A binder for this site had to accommodate two kinds of chemistry at once. The target, a winged helix-turn-helix domain-containing protein from Aurantimonas coralicida, presented acidic side chains, which are costly to strip of water, right beside hydrophobic ones, which favor burial.

Target sequence: MIGREDLWAEIILNLYVGRDSAISIARLIERIRAHGSSDYSRLGLSTVRAHIIGLQKAGFGILTSPRVGVWMAADDDERLDVIEELRGQVHALERRMAAINQGKCALRTCRAELPEKVLRRRGLYCSPGHRYQAAIGRGKS

Starting nanobody: EVQLVESGGGLVQTGDSLRLSCAASGSDGSSSIMAWFRQAPGKQRELVARVFRSNSTRYADFAKVRFTISRDTAKQTVYLQMSSLRPEDTAVYYCAVAEKPDLYWGQGTQVTVSS

In silico complex, binder last:
Amino acid sequence: MIGREDLWAEIILNLYVGRDSAISIARLIERIRAHGSSDYSRLGLSTVRAHIIGLQKAGFGILTSPRVGVWMAADDDERLDVIEELRGQVHALERRMAAINQGKCALRTCRAELPEKVLRRRGLYCSPGHRYQAAIGRGKS
Amino acid sequence: EVQLVESGGGLVQTGDSLRLSCAASGSDGSSSIMAWFRQAPGKQRELVARVFRSNSTRYADFAKVRFTISRDTAKQTVYLQMSSLRPEDTAVYYCAVAEKPDLYWGQGTQVTVSS
Repeated sequence: MIGREDLWAEIILNLYVGRDSAISIARLIERIRAHGSSDYSRLGLSTVRAHIIGLQKAGFGILTSPRVGVWMAADDDERLDVIEELRGQVHALERRMAAINQGKCALRTCRAELPEKVLRRRGLYCSPGHRYQAAIGRGKS
Repeated sequence: EVQLVESGGGLVQTGDSLRLSCAASGSDGSSSIMAWFRQAPGKQRELVARVFRSNSTRYADFAKVRFTISRDTAKQTVYLQMSSLRPEDTAVYYCAVAEKPDLYWGQGTQVTVSS
């Protein structure tokens, strides 16, 4: 029986330090199987991804990038590089939402034309009050 | 900041035994996993053995019979006892320590086994 702690150790200790030594999750699974018992024969990509997220939440310095793979952080510069990549993804999503919204307040009960200053910063709501009302989930039932 | 100081490597003959040590200086004792890896010329780095805080251990297939990993939690030190050494065990041996949020590596110690 393979416990979570054992699998987490296998993930950590089959990764290398530094972005240049990243590997794919598929290769990580192959390395784990080569060292482990047959209990890992059913280990799949989605399971390992979920455990990588768990490791990150537990404070281990494991980093991922879609174009690069998975590795253990070498230093803070690598952590900040991944954070910046994630910020870029958030900004891209914000630009997409602004485009879909066509210059109107994104609160269902409002839909007024957005002020120029809000449009300039790619905001979605005509006021902080409307942003707050949307954030607390009014209109979800 | 954890610093890993490896020792015990050297030149030995086939059939000899060798004990590697790795002290994790600057550790606050929160290490959950300690391990040994090795890398032979022209090959990828490979796991030799690991030990958890609980003293549960795991070994690569090639190491199961001839190598023993252990740790001294009071000294934050991990050991690798290698016996019946063979020329194919020639490699740089690296200590690795997982201490949240980081994974630390030593600089490596050379083990050379002459025939």

Numbering runs sequentially along each chain, rather than by an antibody scheme. All structures and outcomes here were computed, and none was measured in an assay.

## Candidate 1: A35F and K100Y

Applied to the starting sequence, A35F and K100Y were predicted to disfavor binding. Ala35 in CDR1 had rested against target Leu13, while Lys100 in CDR3 had hydrogen-bonded to the backbone of target Ala58 and touched Gly59 and Phe60. The variant could not be placed reliably, and neither aromatic ring could be blamed individually.

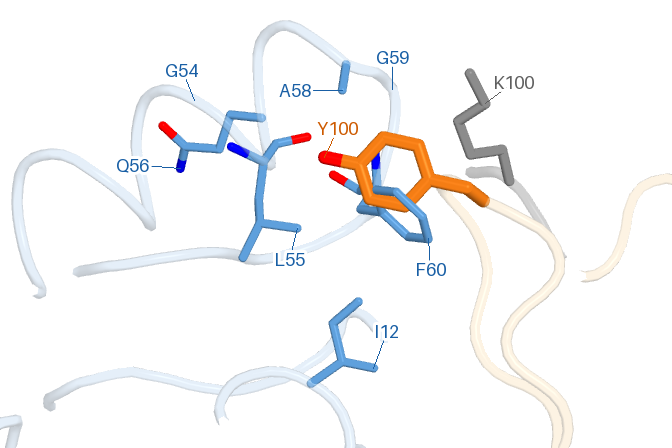
K100Y near target Ala58, Gly59 and Phe60, with the variant overlaid on the parent's pose (old side chain gray, new orange, target blue). Here and below, any dashes link polar atoms that lie close in one sampled model; some don't hold up in repeat predictions, and the text doesn't count them.

## Candidate 2: S32F

With S32F applied, predicted binding was enhanced. Ser32 in CDR1 had only grazed target Phe60, whereas phenylalanine lay against Trp8, Ile12 and Phe60, probably covering hydrophobic surface that serine was too small and polar to use. Binder Ser54 also gained a hydrogen bond to target Glu5. This became the parent sequence.

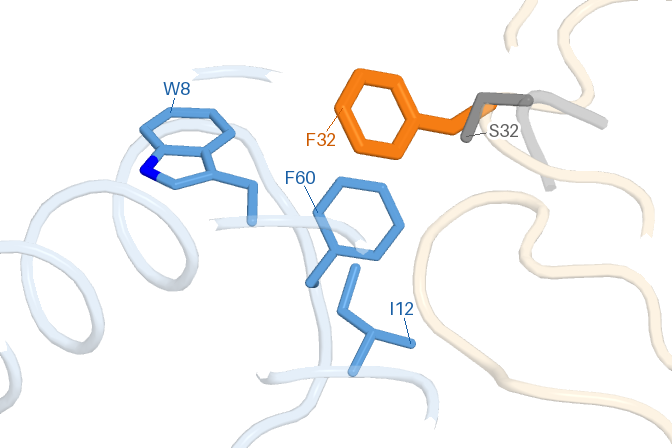
S32F with target Trp8, Ile12 and Phe60.

## Candidate 3: P101F

Carrying P101F, the binder was expected to bind far less readily. Pro101 in CDR3 had formed a backbone-to-backbone hydrogen bond with target Gly61. Phenylalanine may have disturbed this close approach, but no dependable pose emerged to show how.

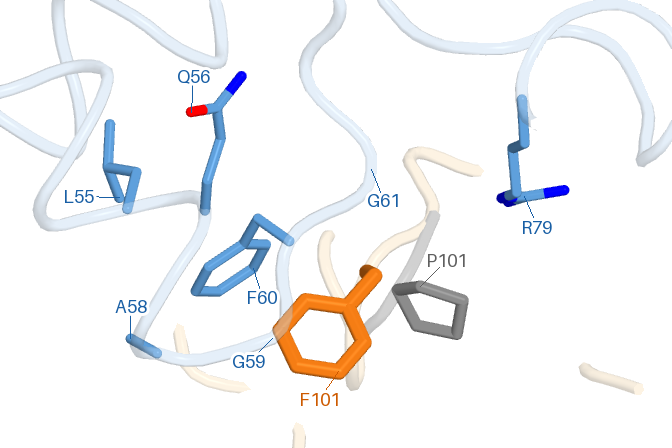
P101F near target Phe60, Gly61 and Arg79, with the variant overlaid on the parent's pose.

## Candidate 4: R58Y

In the parent sequence, R58Y was predicted to disfavor binding. Arg58 in CDR2 had formed salt bridges with target Asp6 and Asp39. The variant's placement was uncertain, but neutral tyrosine plausibly left these acids without a countercharge.

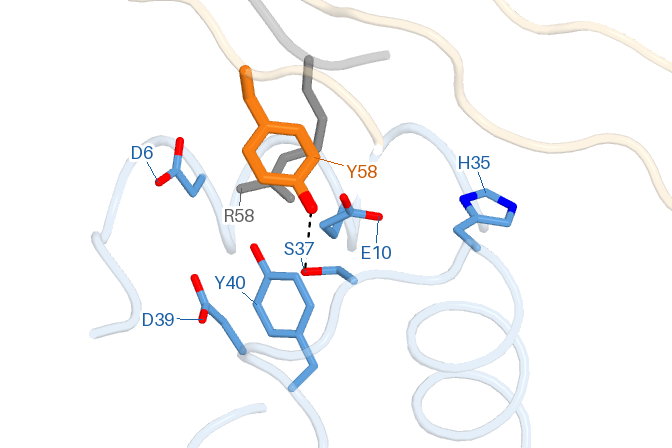
R58Y with target Asp6, Glu10, Asp39 and Tyr40.

## Candidate 5: A35T

With A35T applied, modelled binding was reduced. Threonine still touched target Leu13, but binder Arg50 lost its contact with that leucine, and binder Ile33 lost target Ile12. A branched, polar side chain may have crowded a spot where alanine's methyl group sufficed.

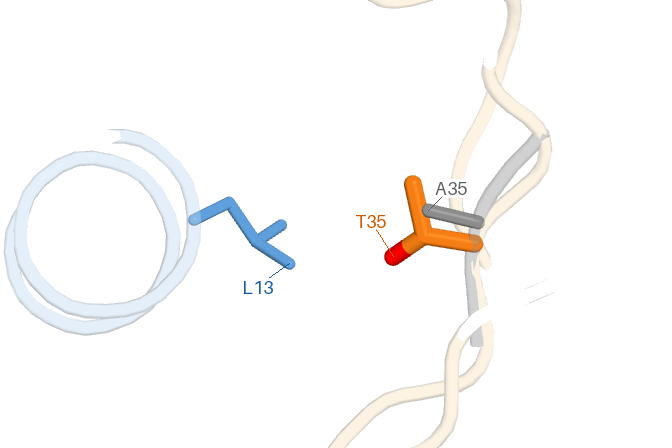
A35T with target Leu13.

## Candidate 6: R58K and A98I

Given R58K and A98I, the binder was expected to bind more readily. Lys58 kept the positive charge and the salt bridge to target Asp6, though not the one to Asp39. In CDR3, Ala98 had scarcely reached target Ile12 and Phe60, whereas isoleucine nestled against both and against Leu13. Fuller hydrophobic burial was a plausible cause, but neither mutation was tested alone. Both entered the parent sequence.

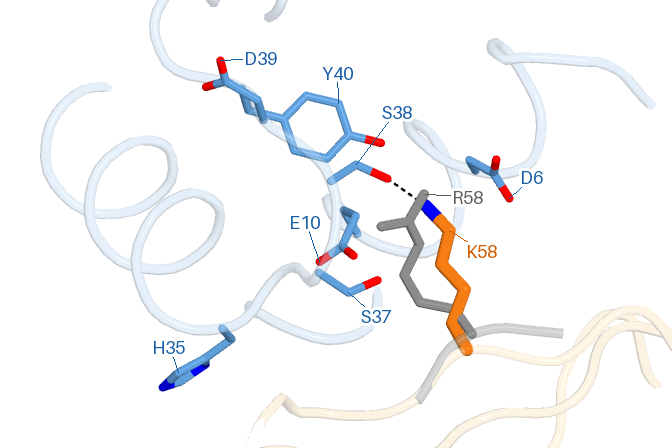
R58K with target Asp6, Glu10 and Asp39.

## Candidate 7: D102W

Applied to the new parent sequence, D102W favored binding in the prediction. Asp102 in CDR3 had formed a salt bridge with target Arg79. Tryptophan instead spread across Ala73, Ala74, Asp75 and Arg79, and binder Pro101 also reached Arg79. The broader contact, or removing a negative charge near target Asp75, may have outweighed the lost ion pair. The mutation was carried forward.

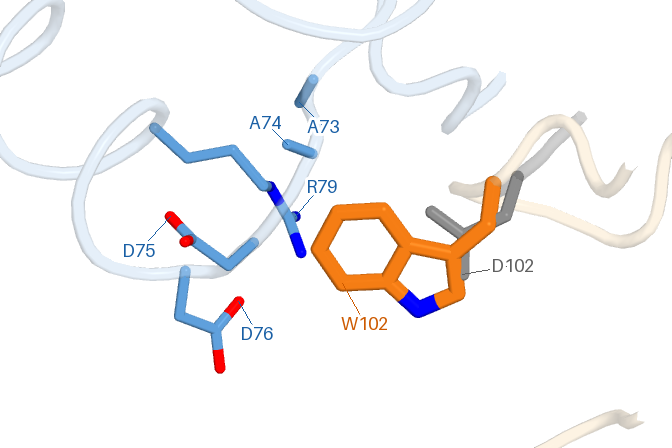
D102W with target Ala73, Ala74, Asp75 and Arg79.

## Candidate 8: S56D, T57I and P101N

With S56D, T57I and P101N applied, predicted binding was greatly reduced, and no reliable pose was found. Ser56 and Thr57 in CDR2 had made no consistent target contact. Pro101 had touched target Phe60 and Arg79 and hydrogen-bonded to Gly61, making it the likeliest suspect, though this candidate could not isolate it.

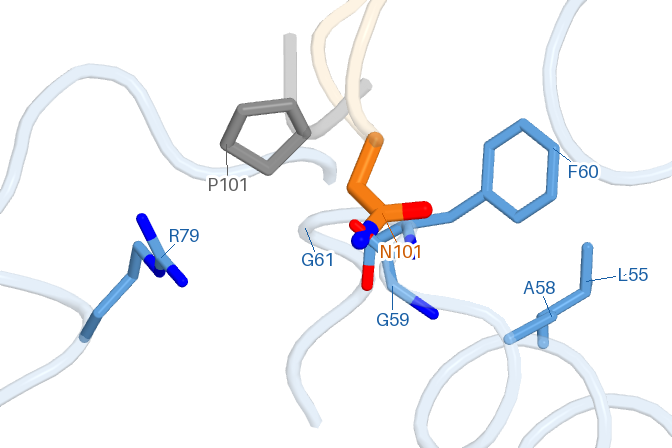
P101N near target Phe60, Gly61 and Arg79, with the variant overlaid on the parent's pose.

## Candidate 9: S56D and P101N

Bearing S56D and P101N, the binder was expected to bind far less readily, again without a trustworthy pose. The loss therefore did not require T57I. Either the added acid in CDR2 or the change beside target Gly61 could still have been responsible.

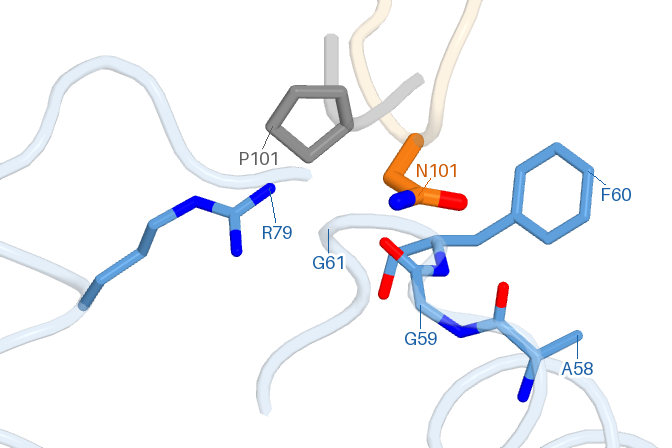
P101N with target Gly59, Phe60 and Gly61.

## Candidate 10: P101N

On its own, P101N was predicted to strongly disfavor binding, so it was sufficient to account for the preceding two losses. Asparagine lacks the ring that restrains proline's backbone and covered target Phe60. With no settled pose, however, the cause remained unclear.

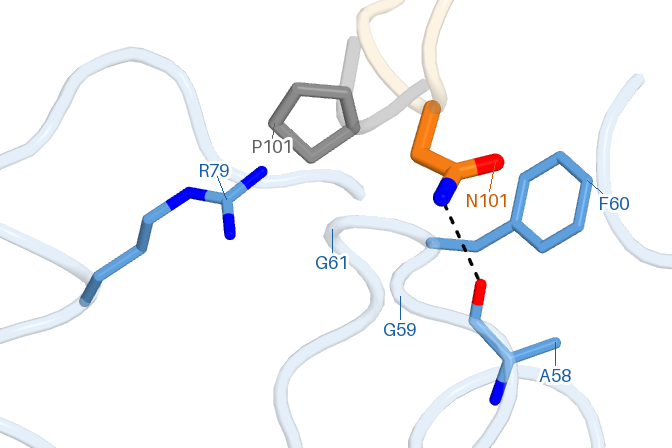
P101N with target Phe60, Gly61 and Arg79.

## Candidate 11: F32I, I33A and T57I

With F32I, I33A and T57I applied, computed binding was enhanced. Ile32 touched target Glu5, Ala9 and Phe60, as Phe32 had by then. Position 33 still only brushed target Ala9 and Leu13, and position 57 remained without a stable contact. Elsewhere, binder Ala35 and Arg50 regained target Leu13, though Arg50 lost a salt bridge to Asp6. Smaller CDR1 side chains may have let the helix sit closer, but no single mutation could be credited. All three joined the parent sequence.

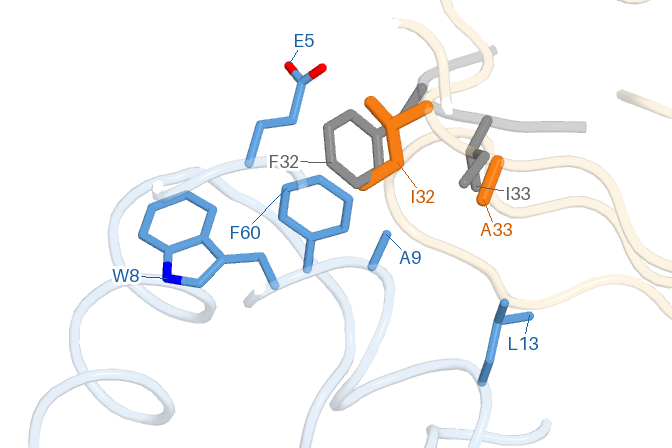
F32I and I33A with target Glu5, Ala9, Leu13 and Phe60.

## Candidate 12: W102H

Carrying W102H, the binder was expected to bind about as before. Trp102 had covered target Ala73, Asp75, Asp76 and Arg79, while histidine merely skimmed Phe60. The pose shifted, and new contacts, including a salt bridge from binder Lys58 to target Glu10, may have compensated. The parent sequence kept tryptophan.

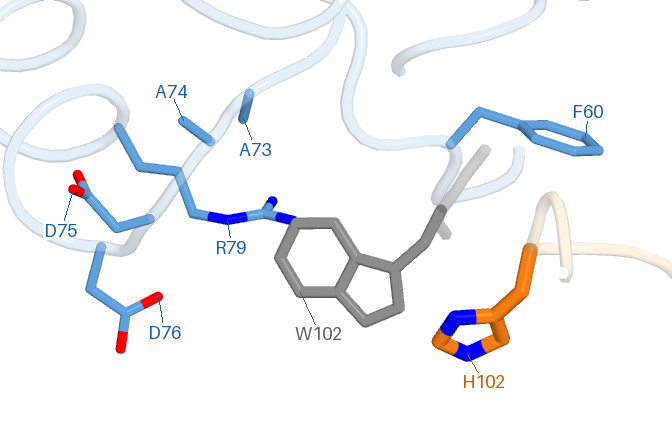
W102H with target Phe60, Ala73, Asp75, Asp76 and Arg79.

## Candidate 13: R50F

Applied to the parent sequence, R50F strongly disfavored predicted binding. Arg50 in CDR2 had both paired with target Glu10 and leaned on Leu13. Phenylalanine touched Ala9 and Leu13 but could not form the salt bridge. The pose moved, and binder Lys100 lost its hydrogen bond to target Ala58. Nonpolar contact apparently could not replace the charge.

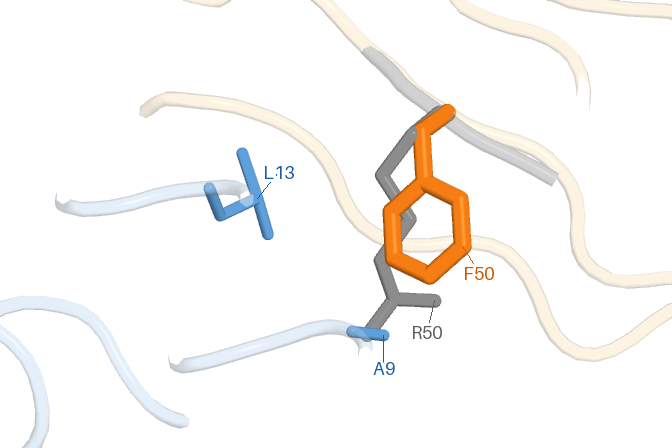
R50F with target Ala9 and Leu13, with the parent overlaid on the new pose.

## Candidate 14: S54A and P101L

With S54A and P101L applied, modelled binding was greatly reduced. Alanine lacked the hydroxyl through which Ser54 in CDR2 had bonded to target Asp6. Leu101 touched target Trp8 and Phe60, but the backbone bond to Gly61 disappeared as the pose shifted. Either change could have contributed.

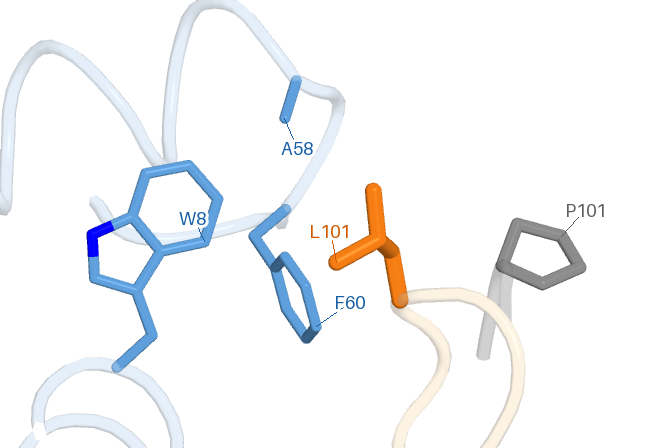
P101L with target Trp8, Ala58 and Phe60, with the parent overlaid on the new pose.

## Candidate 15: P101R

Given P101R, the binder was expected to bind roughly as well as its parent. Arginine lay along target Gly59 and Phe60 without the Gly61 bond. In a shifted pose, binder Gln44 hydrogen-bonded to target Tyr16 and binder Lys58 paired with target Glu10, perhaps offsetting that loss. Proline was thus replaceable, though the contacts did not explain why only arginine was tolerated. The mutation was not kept.

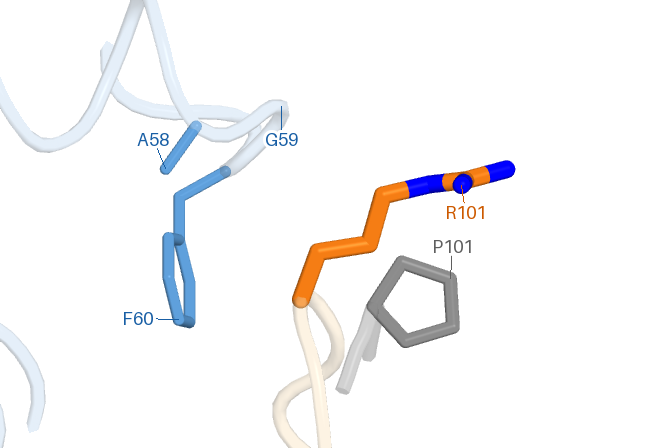
P101R with target Ala58, Gly59 and Phe60, with the parent overlaid on the new pose.

## What the predictions favored

Candidate 11 was the best design overall, with a confidently modelled interface and far better predicted binding than the start. It carried S32I, I33A, T57I, R58K, A98I and D102W.

Final nanobody: EVQLVESGGGLVQTGDSLRLSCAASGSDGSSIAMAWFRQAPGKQRELVARVFRSNSIKYADFAKVRFTISRDTAKQTVYLQMSSLRPEDTAVYYCAVIEKPWLYWGQGTQVTVSS

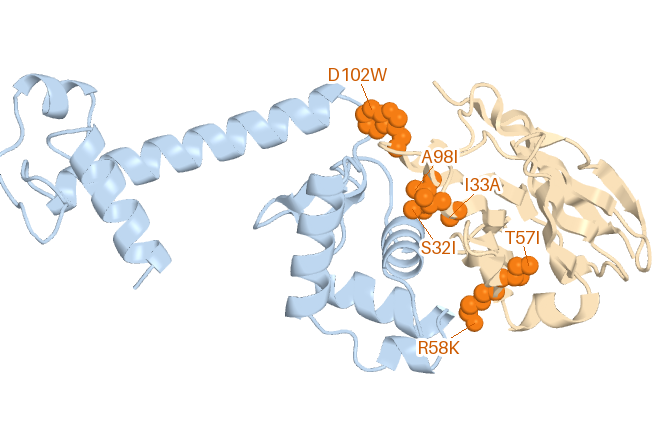
The final complex, with the target pale blue, the binder pale orange and side chains that differ from the start as orange spheres.

The predictions favored hydrophobic side chains at binder positions 32, 98 and 103, together covering target Ala9, Ile12, Leu13, Phe60 and Met72, with a small alanine at 35. Along the acidic helix, they favored positive charge and hydrogen-bond donors: binder Arg50 met target Glu10, Arg53 met Glu5 and Ser54 met Asp6, while Phe52 lay across the helix. Position 58 did best with a basic side chain, although lysine ultimately contacted target His35 and Gly36.

In CDR3, Lys100 and Pro101 held the target backbone at Ala58 and Gly61. Tryptophan at 102 was preferred to aspartate, and histidine did about as well in another pose. The changes to avoid, by these predictions, were aromatic replacements for the charges at 50 and 58, threonine at 35, phenylalanine or asparagine at 101, and the pairs A35F with K100Y and S54A with P101L.